# Fitting an antibody Fv to a Lysobacter PilZ domain-containing protein

The starting design is an antibody Fv set against strands and loops of its target, a PilZ domain-containing protein from Lysobacter. All structures and binding effects here are computed predictions, not laboratory measurements.

Target: MHRFEESGEFEPEFQHLVVSNSAMFVMRFVIQRLVCDRLISQTNSLGRLSIGRSRSIDLATLRFHGQPLQKGDRVRLRVGAVGGVRRNGPSVAFVPFGGAAHFDVAGMTTRFSINRTTPDGSLLR

Starting design: VH: QVQLQESGPGLVKPSETLSLTCTVSGYSITGEYSWNWIRQPFGKGLEWMGYIDYDGYTNFNPSLKNRVTISRDTSKNQFSLKLSSVTAADTAVYYCARSEDAFTFDYWGQGTTVTVSS VL: DIQMTQSPSSLSASVGDRVTITCRASQDIDNLLNWYQQKPGKAPKLLIYYASNLESGVPSRFSGSGSGTDYTFTISSLQPEDIATYFCQQLNDDVATFGGGTKLEIK

Co-folded model of the target and the binder:
């Protein structure tokens, strides 16, 4: 099992993704499951998220080609803009009964970013 | 279980609009999947034409230059294809198909042949 | 747009042979590649998704591998019922793009 290690710390793991749309477009998105940075599976479309809205997604309820996540599975958002580009967000690890990772989508249909944030919206690096 | 069945005219005149309907049984088209039209000209490969998603969002192959419209009738559990300004090059077998994650096509209809001829 | 080049276009092999078909994408598609079987007169059937995952109910003699731009589909021991045309299909952008197909025949 490979965790991201920095200064001897374990990477935090999450059950929930909270996605906020600060972009200038209605976004559509999926969640991708990775193994060793390789895409293995993803969810069906999770629908639309309107400008200025947020959604909390419970990873434990999702199916990736019919299969639930297991502890330590890495996931990331993949966000698409209608008539625009698609982008992948940073990955995080899943844990059942875990907390939430927060993300903010900002920009325009042809140029946007997906960033980790604190719960109150400050960027994380 | 899930079954898709294409219906519509087998012969269409040049310059007219090709119109097909896919009837879905065993799953609601407002569930969670995308509902696609894919065609295969005789002796050639497969060409994805477009989909309508479970929430009504549509996406089309740009190679068809806005000739394609896909719509649905949720009360009949049907979705439909219109292809305008047809030519002989549009003669093909037309399939409807369900997809996961937009483009993993797990259930297909039987296919219906449409011939464009005067 | 992403172009898919599938080879060979046709292939003849004997029962029990190992069969290999390849697809090359015009750019990296990050394992977003599916393989389908189409028997004469029938609709395509999904065999493998995301390059290497076997769809439920598909025999284990079928497999897929590859990464980046180069992908391979293999039948480990050809059976008579495997007569079909095989297609790859990428799903890395907003368009599903199929390869040209490989017609497989039994000698």
């Amino acid at each position: 099992m490979h965790r991201f290690e920095e200064s001897g710390e374990f990477e935090p793991e999450f059950q929930h993704l909270v996605v906020s749309n600060s972009a200038m477009f209605v976004m559509r998105f999926v969640i991708q499951r990775l193994v060793c940075d390789r895409l293995i599976s993803q969810t069906n479309s999770l629908g639309r998220l309107s400008i200025g809205r947020s959604r909390s997604i419970d990873l434990a309820t999702l199916r990736f080609h019919g299969q639930p996540l297991q502890k330590g599975d890495r996931v990331r958002l993949r966000v698409g803009a209608v008539g625009g580009v698609r982008r992948n967000g940073p990955s995080v690890a899943f844990v059942p009964f875990g907390g939430a990772a927060h993300f903010d989508v900002a920009g325009m249909t042809t140029r946007f970013s997906i960033n980790r944030t604190t719960p109150d919206g400050s960027l994380l690096r | 279980q899930v079954q898709l069945q294409e219906s519509g005219p087998g012969l269409v005149k040049p310059s007219e609009t090709l119109s097909l309907t896919c009837t879905v049984s065993g799953y609601s088209i407002t569930g969670e999947y995308s509902w696609n039209w894919i065609r295969q000209p005789f002796g050639k490969g497969l060409e994805w034409m477009g989909y309508i998603d479970y929430d009504g969002y549509t996406n089309f192959n740009p190679s068809l230059k806005n000739r394609v419209t896909i719509s649905r009738d949720t009360s009949k559990n049907q979705f439909s294809l219109k292809l305008s300004s047809v030519t002989a090059a549009d003669t093909a077998v037309y399939y409807c198909a369900r997809s996961e994650d937009a483009f993993t096509f797990d259930y297909w209809g039987q296919g219906t042949t449409v011939t464009v001829s005067s | 747009d992403i172009q898919m080049t599938q080879s060979p276009s046709s292939l003849s092999a004997s029962v029990g042979d190992r069969v290999t078909i390849t697809c090359r994408a015009s750019q990296d598609i990050d394992n977003l590649l599916n393989w389908y079987q189409q028997k004469p007169g029938k609709a395509p059937k999904l065999l493998i998704y995301y390059a290497s995952n076997l769809e439920s109910g598909v025999p284990s003699r079928f497999s897929g591998s590859g990464s980046g731009t180069d992908y391979t589909f293999t039948i480990s021991s050809l059976q008579p019922e495997d007569i079909a045309t095989y297609f790859c299909q990428q799903l890395n952008d907003d368009v599903a793009t199929f390869g040209g197909g490989t017609k497989l025949e039994i000698k």

H: and L: mark the binder's heavy and light chains, and unprefixed residues are the target's. Numbering is sequential along each chain.

H:D53, L:D30 and L:D94 form salt bridges with R28, R76 and R86 respectively. L:Y50 lies along I40, S41 and Q42, heavy-chain loops meet N44 and S45, and H:E100, L:Y49 and L:E55 surround H65. Each trial is compared with the reference, the best design so far.

## H:E100M + L:D94E

Q: Is H:E100M + L:D94E a predicted gain or loss for binding?

A: Seemingly neither, so the reference stays. H:M100 gives up glutamate's hydrogen bonds to H65 but still rests against it, while L:E94 preserves the R86 salt bridge. Packing may suffice at H65, though the mutations could offset each other.

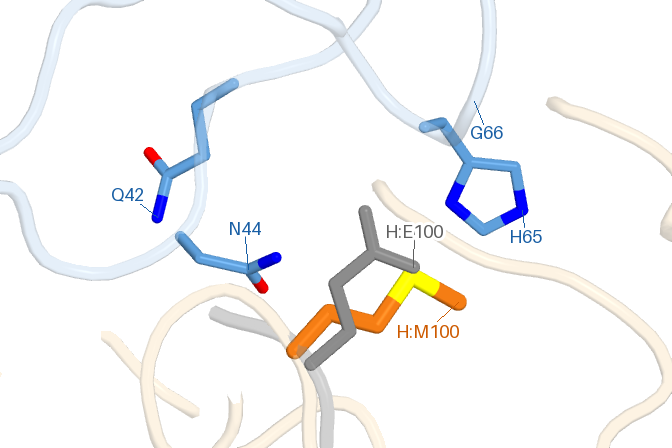
H:E100M near Q42, N44, H65 and G66, with the old side chain gray, the new one orange and target residues blue. Dashes in these pictures mark polar contacts in a single prediction; the text follows the consensus of the predictions, so the two can differ.

## H:D101F + L:D30I

Q: True or false: H:D101F + L:D30I is predicted to favor binding.

A: False; it is strongly disfavored. H:D101 touched Q42 and hydrogen-bonded to N44 through its backbone, and L:D30 paired with R76. Hydrophobic replacements may suit these polar surroundings poorly, but the variant has no reliable pose to inspect.

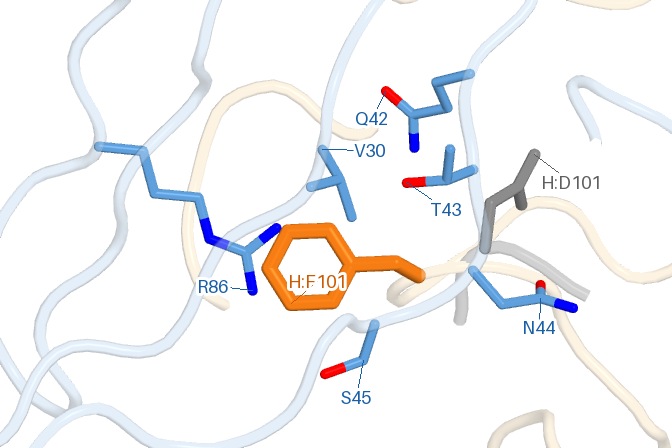
H:D101F near Q42, T43, N44 and S45.

## L:Y49L

Q: Does L:Y49L leave predicted binding better or worse?

A: Better, and it becomes the reference. Like tyrosine, leucine at this framework position leans on H65, and L:N53 now also packs against I40. The smaller side chain may let the surfaces settle closer.

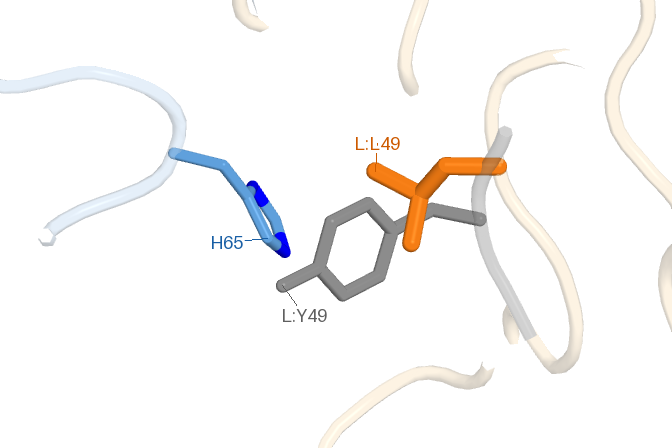
L:Y49L beside H65.

## L:N31Y

Q: Is L:N31Y expected to enhance or reduce affinity?

A: Reduce it, so it is dropped. Asparagine only grazed R38, whereas tyrosine packs against it. Although H:Y51 gains a hydrogen bond to R28, the heavy chain loses hydrogen bonds to N44 and S45 and packing against H65, which may outweigh the gains.

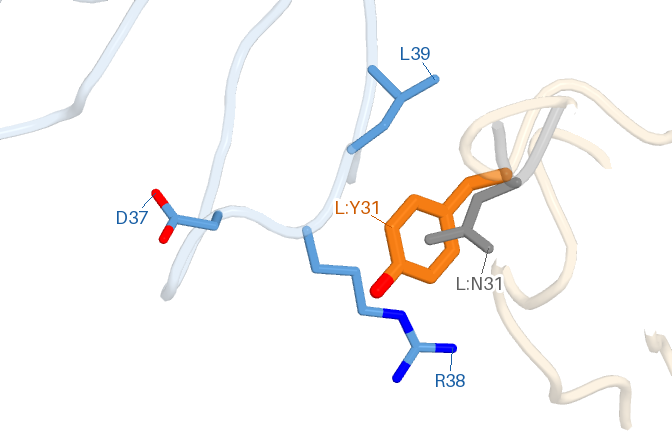
L:N31Y near D37, R38 and L39.

## L:N31Y + L:L91H

Q: Would you call L:N31Y + L:L91H a predicted gain or loss?

A: Seemingly a gain, and both are kept. L:Y31 now covers L39 as well as R38, and L:Y50 gains a hydrogen bond to the Q42 backbone. L:H91 merely brushes Q42, where leucine had no steady contact. Adding histidine reverses the outcome of L:N31Y alone, perhaps by seating neighboring residues, but it is never tried by itself.

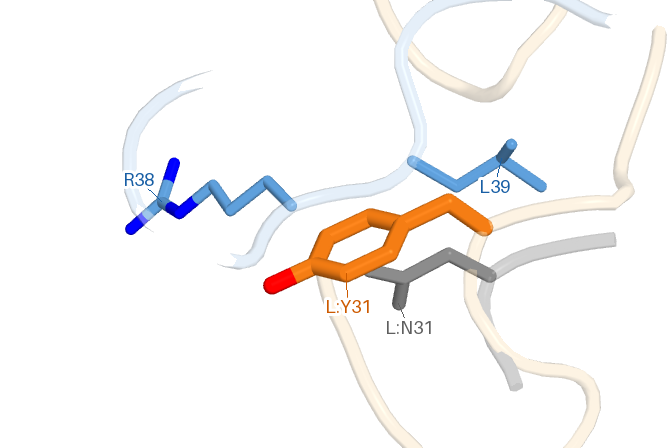
L:N31Y beside R38 and L39.

## H:Y57L + L:N92G

Q: True or false: H:Y57L + L:N92G should improve modelled binding.

A: False; it is far worse. In CDR-H2, leucine retains tyrosine's contact with R28 and R48 but loses V82. In CDR-L3, glycine keeps the backbone hydrogen bond to R78 but lacks asparagine's side-chain bond. Either trimming could be responsible.

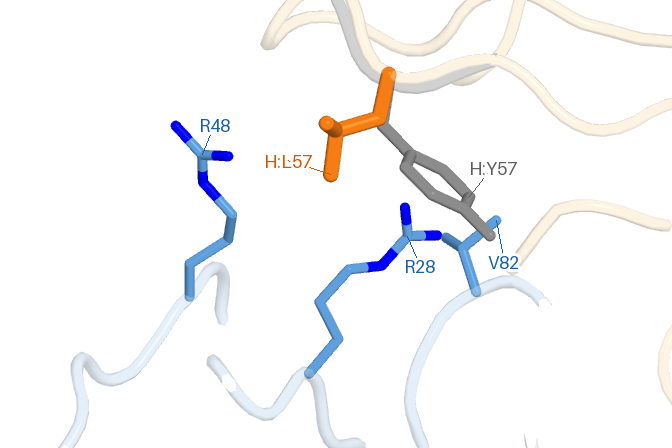
H:Y57L near R28, R48 and V82, with the old binder laid onto the new pose.

## L:D30M + L:Y50S

Q: Is predicted binding better or worse with L:D30M + L:Y50S?

A: Much worse. No dependable pose emerges, so explanations are tentative. Methionine cannot replace the salt bridge to R76, and serine is probably too small to cover L39 through Q42 as tyrosine did.

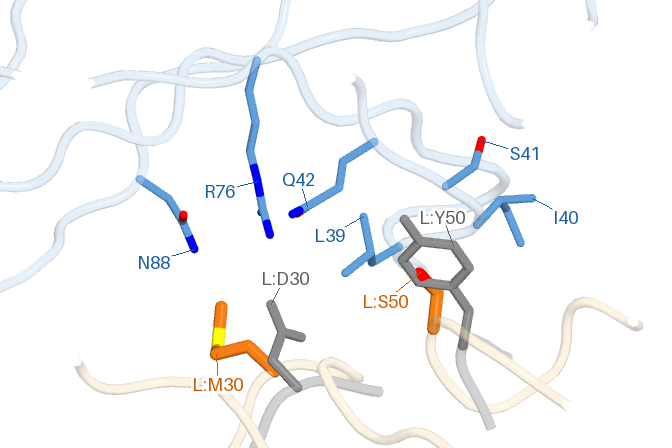
L:Y50S + L:D30M near L39, I40, S41, Q42, R76 and N88.

## H:D55N

Q: Should we expect H:D55N to raise or lower affinity?

A: Lower it. Aspartate only skimmed G47 and R48, and asparagine makes no lasting contact. The neighboring H:D53 salt bridge to R28 disappears, as does packing against N44 and S45. The negative charge may help position CDR-H2 beside these arginines.

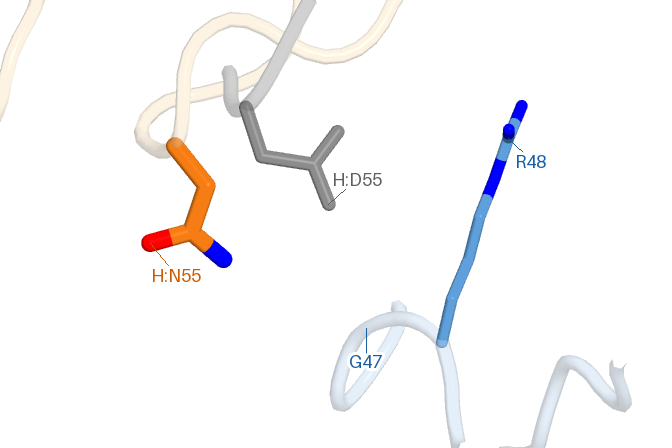
H:D55N near G47 and R48.

## H:Y33V + H:D53Y

Q: Does H:Y33V + H:D53Y come out as a computed gain or loss?

A: Seemingly a loss. H:V33 hardly reaches N44, which tyrosine packed against, and H:Y53 trades the R28 salt bridge for contact with S45. New backbone hydrogen bonds from CDR-H3 to N44 apparently fail to compensate.

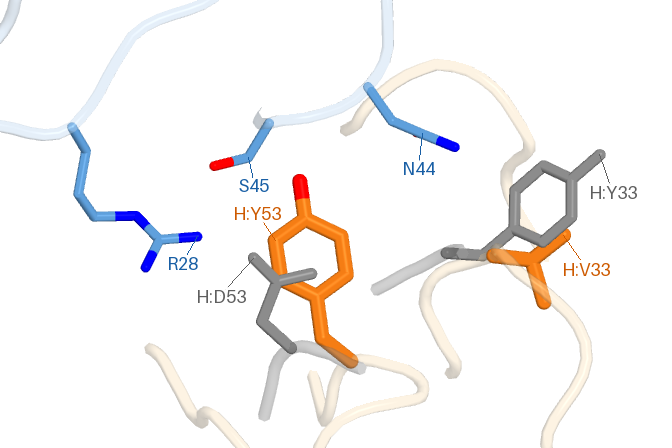
H:Y33V + H:D53Y near R28, N44 and S45.

## L:Y31F + L:D93H

Q: True or false: the prediction favors L:Y31F + L:D93H.

A: False; it disfavors the pair heavily. Phenylalanine still lies against R38 and L39, and histidine, like aspartate, just grazes R86, so local contacts explain little. The pose shifts, with CDR-H2 gaining contacts at R48 and losing others at S45.

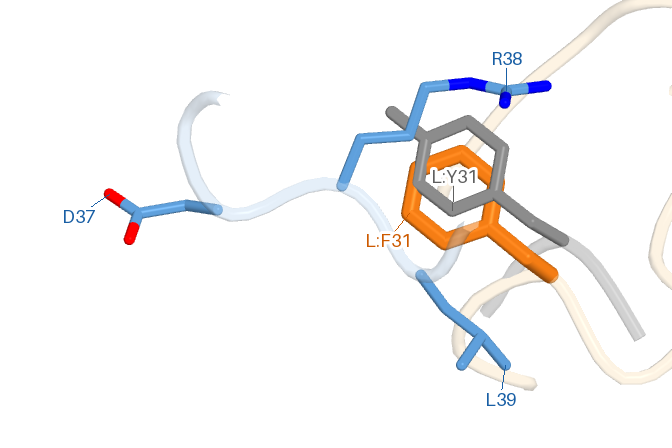
L:Y31F near D37, R38 and L39.

## H:Y33R + L:N92Y

Q: Does H:Y33R + L:N92Y make modelled binding better or worse?

A: Better, and the pair joins the reference. L:Y92 keeps the backbone hydrogen bond to R78 and replaces asparagine's side-chain bond with packing. H:R33 touches N44 more lightly than tyrosine did. An aromatic ring suits arginine's flat, charged end, but neither mutation is tested alone.

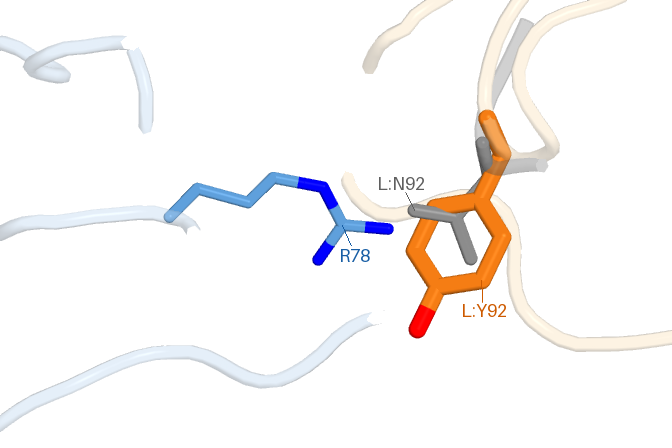
L:N92Y beside R78.

## L:E55N

Q: Is L:E55N expected to strengthen or weaken binding?

A: Neither, so glutamate stays. Its hydrogen bond to H65 gives way to a faint touch from asparagine. That bond appears dispensable, perhaps because H:E100 and L:L49 also engage H65.

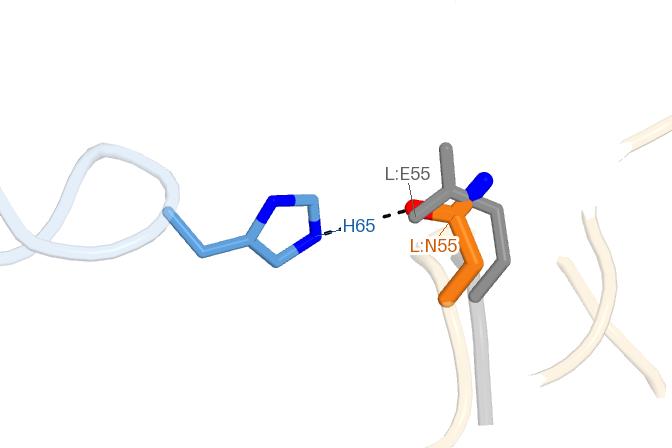
L:E55N beside H65.

## H:Y57M + L:Y31V

Q: Is H:Y57M + L:Y31V a gain or a loss in predicted binding?

A: Seemingly a large loss. H:M57 leaves R28 for R48 and V82, while L:V31 holds L39 but loses R38. The binder shifts, shedding hydrogen bonds to N44, S45 and H65 despite new contacts elsewhere. Both rings lay against arginines, and either may have steadied the pose.

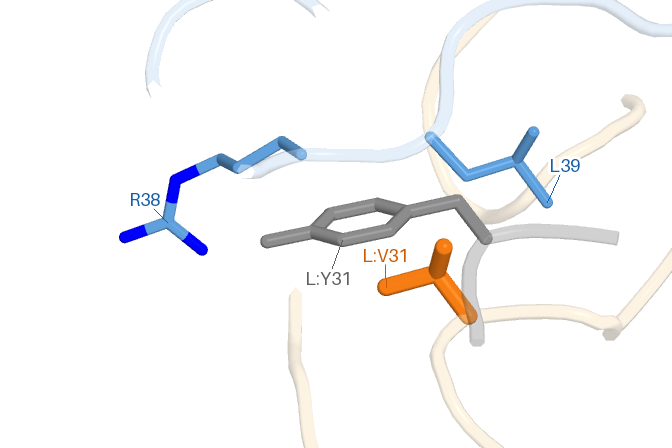
L:Y31V beside R38 and L39.

## H:E100L

Q: True or false: H:E100L is expected to help binding.

A: False; it hurts. Glutamate hydrogen-bonded to H65 and packed against it, whereas leucine makes only glancing contact with H65 and N44. Methionine kept the packing earlier, suggesting that this CDR-H3 position needs a long, flexible side chain.

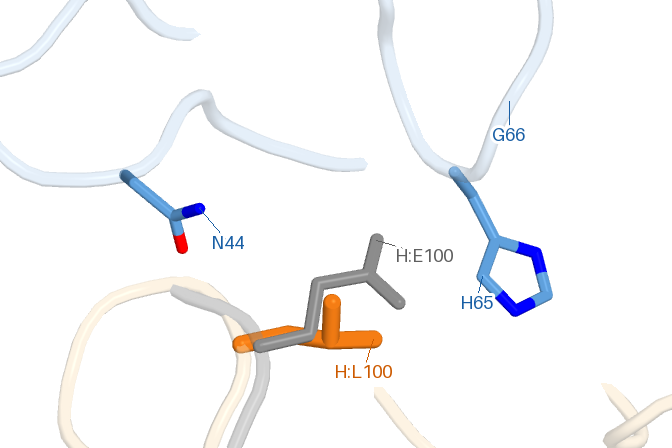
H:E100L near N44, H65 and G66.

## L:Y31M + L:E55Y

Q: Does L:Y31M + L:E55Y improve or worsen predicted binding?

A: It worsens it greatly. L:M31 keeps R38 but loses L39, and L:Y55 has no steady contact where glutamate bonded to H65. Hydrogen bonds from L:S52 to R38 and from H:E100 to the H65 backbone also vanish. Since L:E55N was tolerated, losing the L:E55 bond is unlikely to be the whole explanation.

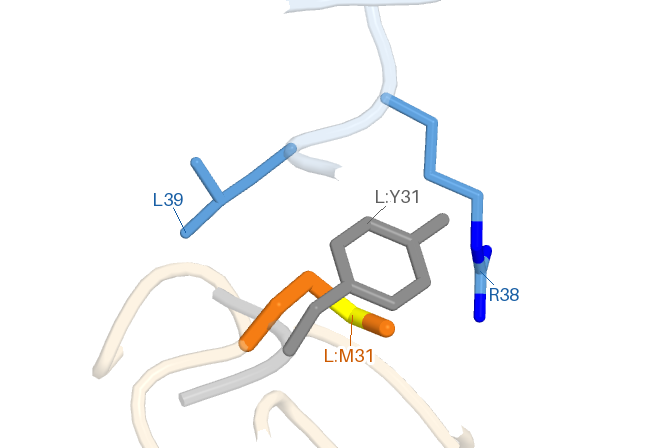
L:Y31M beside R38 and L39.

## H:D53W + H:D101Q

Q: Is H:D53W + H:D101Q expected to enhance or reduce affinity?

A: Reduce it sharply. Tryptophan cannot form the R28 salt bridge, and glutamine adds length and removes charge beside Q42 and N44. With the variant's placement uncertain, neither can be singled out.

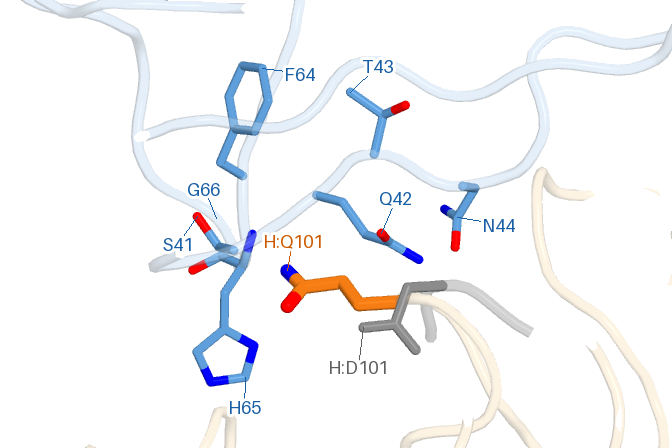
H:D101Q near Q42, N44 and H65, with the variant laid onto the earlier design's pose.

## The final design

The best design carries H:Y33R + L:N31Y + L:Y49L + L:L91H + L:N92Y. It is predicted to bind far better than the start, with a confidently modelled interface.

Final design: VH: QVQLQESGPGLVKPSETLSLTCTVSGYSITGERSWNWIRQPFGKGLEWMGYIDYDGYTNFNPSLKNRVTISRDTSKNQFSLKLSSVTAADTAVYYCARSEDAFTFDYWGQGTTVTVSS VL: DIQMTQSPSSLSASVGDRVTITCRASQDIDYLLNWYQQKPGKAPKLLILYASNLESGVPSRFSGSGSGTDYTFTISSLQPEDIATYFCQQHYDDVATFGGGTKLEIK

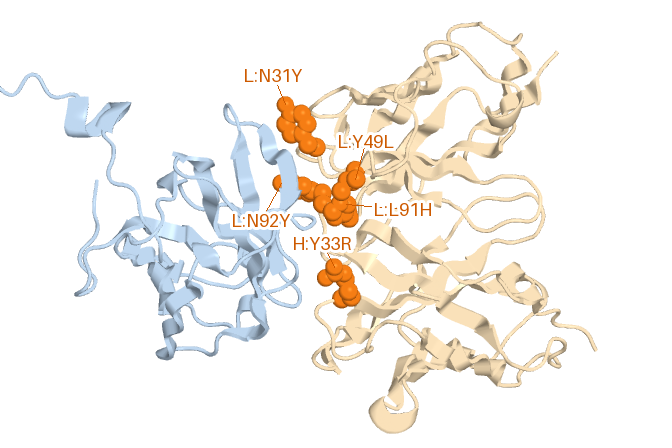
The final complex, with the target pale blue, the binder pale orange and side chains that differ from the start as orange spheres.

## What this target wants

The predictions favor acidic partners for the target's arginines: H:D53 for R28, L:D30 for R76 and an acid at L:94 for R86, with H:D55 in support. They also favor tyrosines, with H:Y57 against R28, L:Y92 against R78, L:Y50 along L39 through Q42, and L:Y31 across R38 and L39, provided L:H91 accompanies it.

Around H65, they favor leucine at L:49 and a long side chain at H:100, while L:55 accepts glutamate or asparagine. H:D101 is best left beside Q42 and N44.

They argue against removing the acids facing R28 and R76, shrinking the interface tyrosines listed here, or adding contacts that pull the heavy chain off N44 and S45. Much of this evidence comes from paired mutations, so individual preferences remain inferences.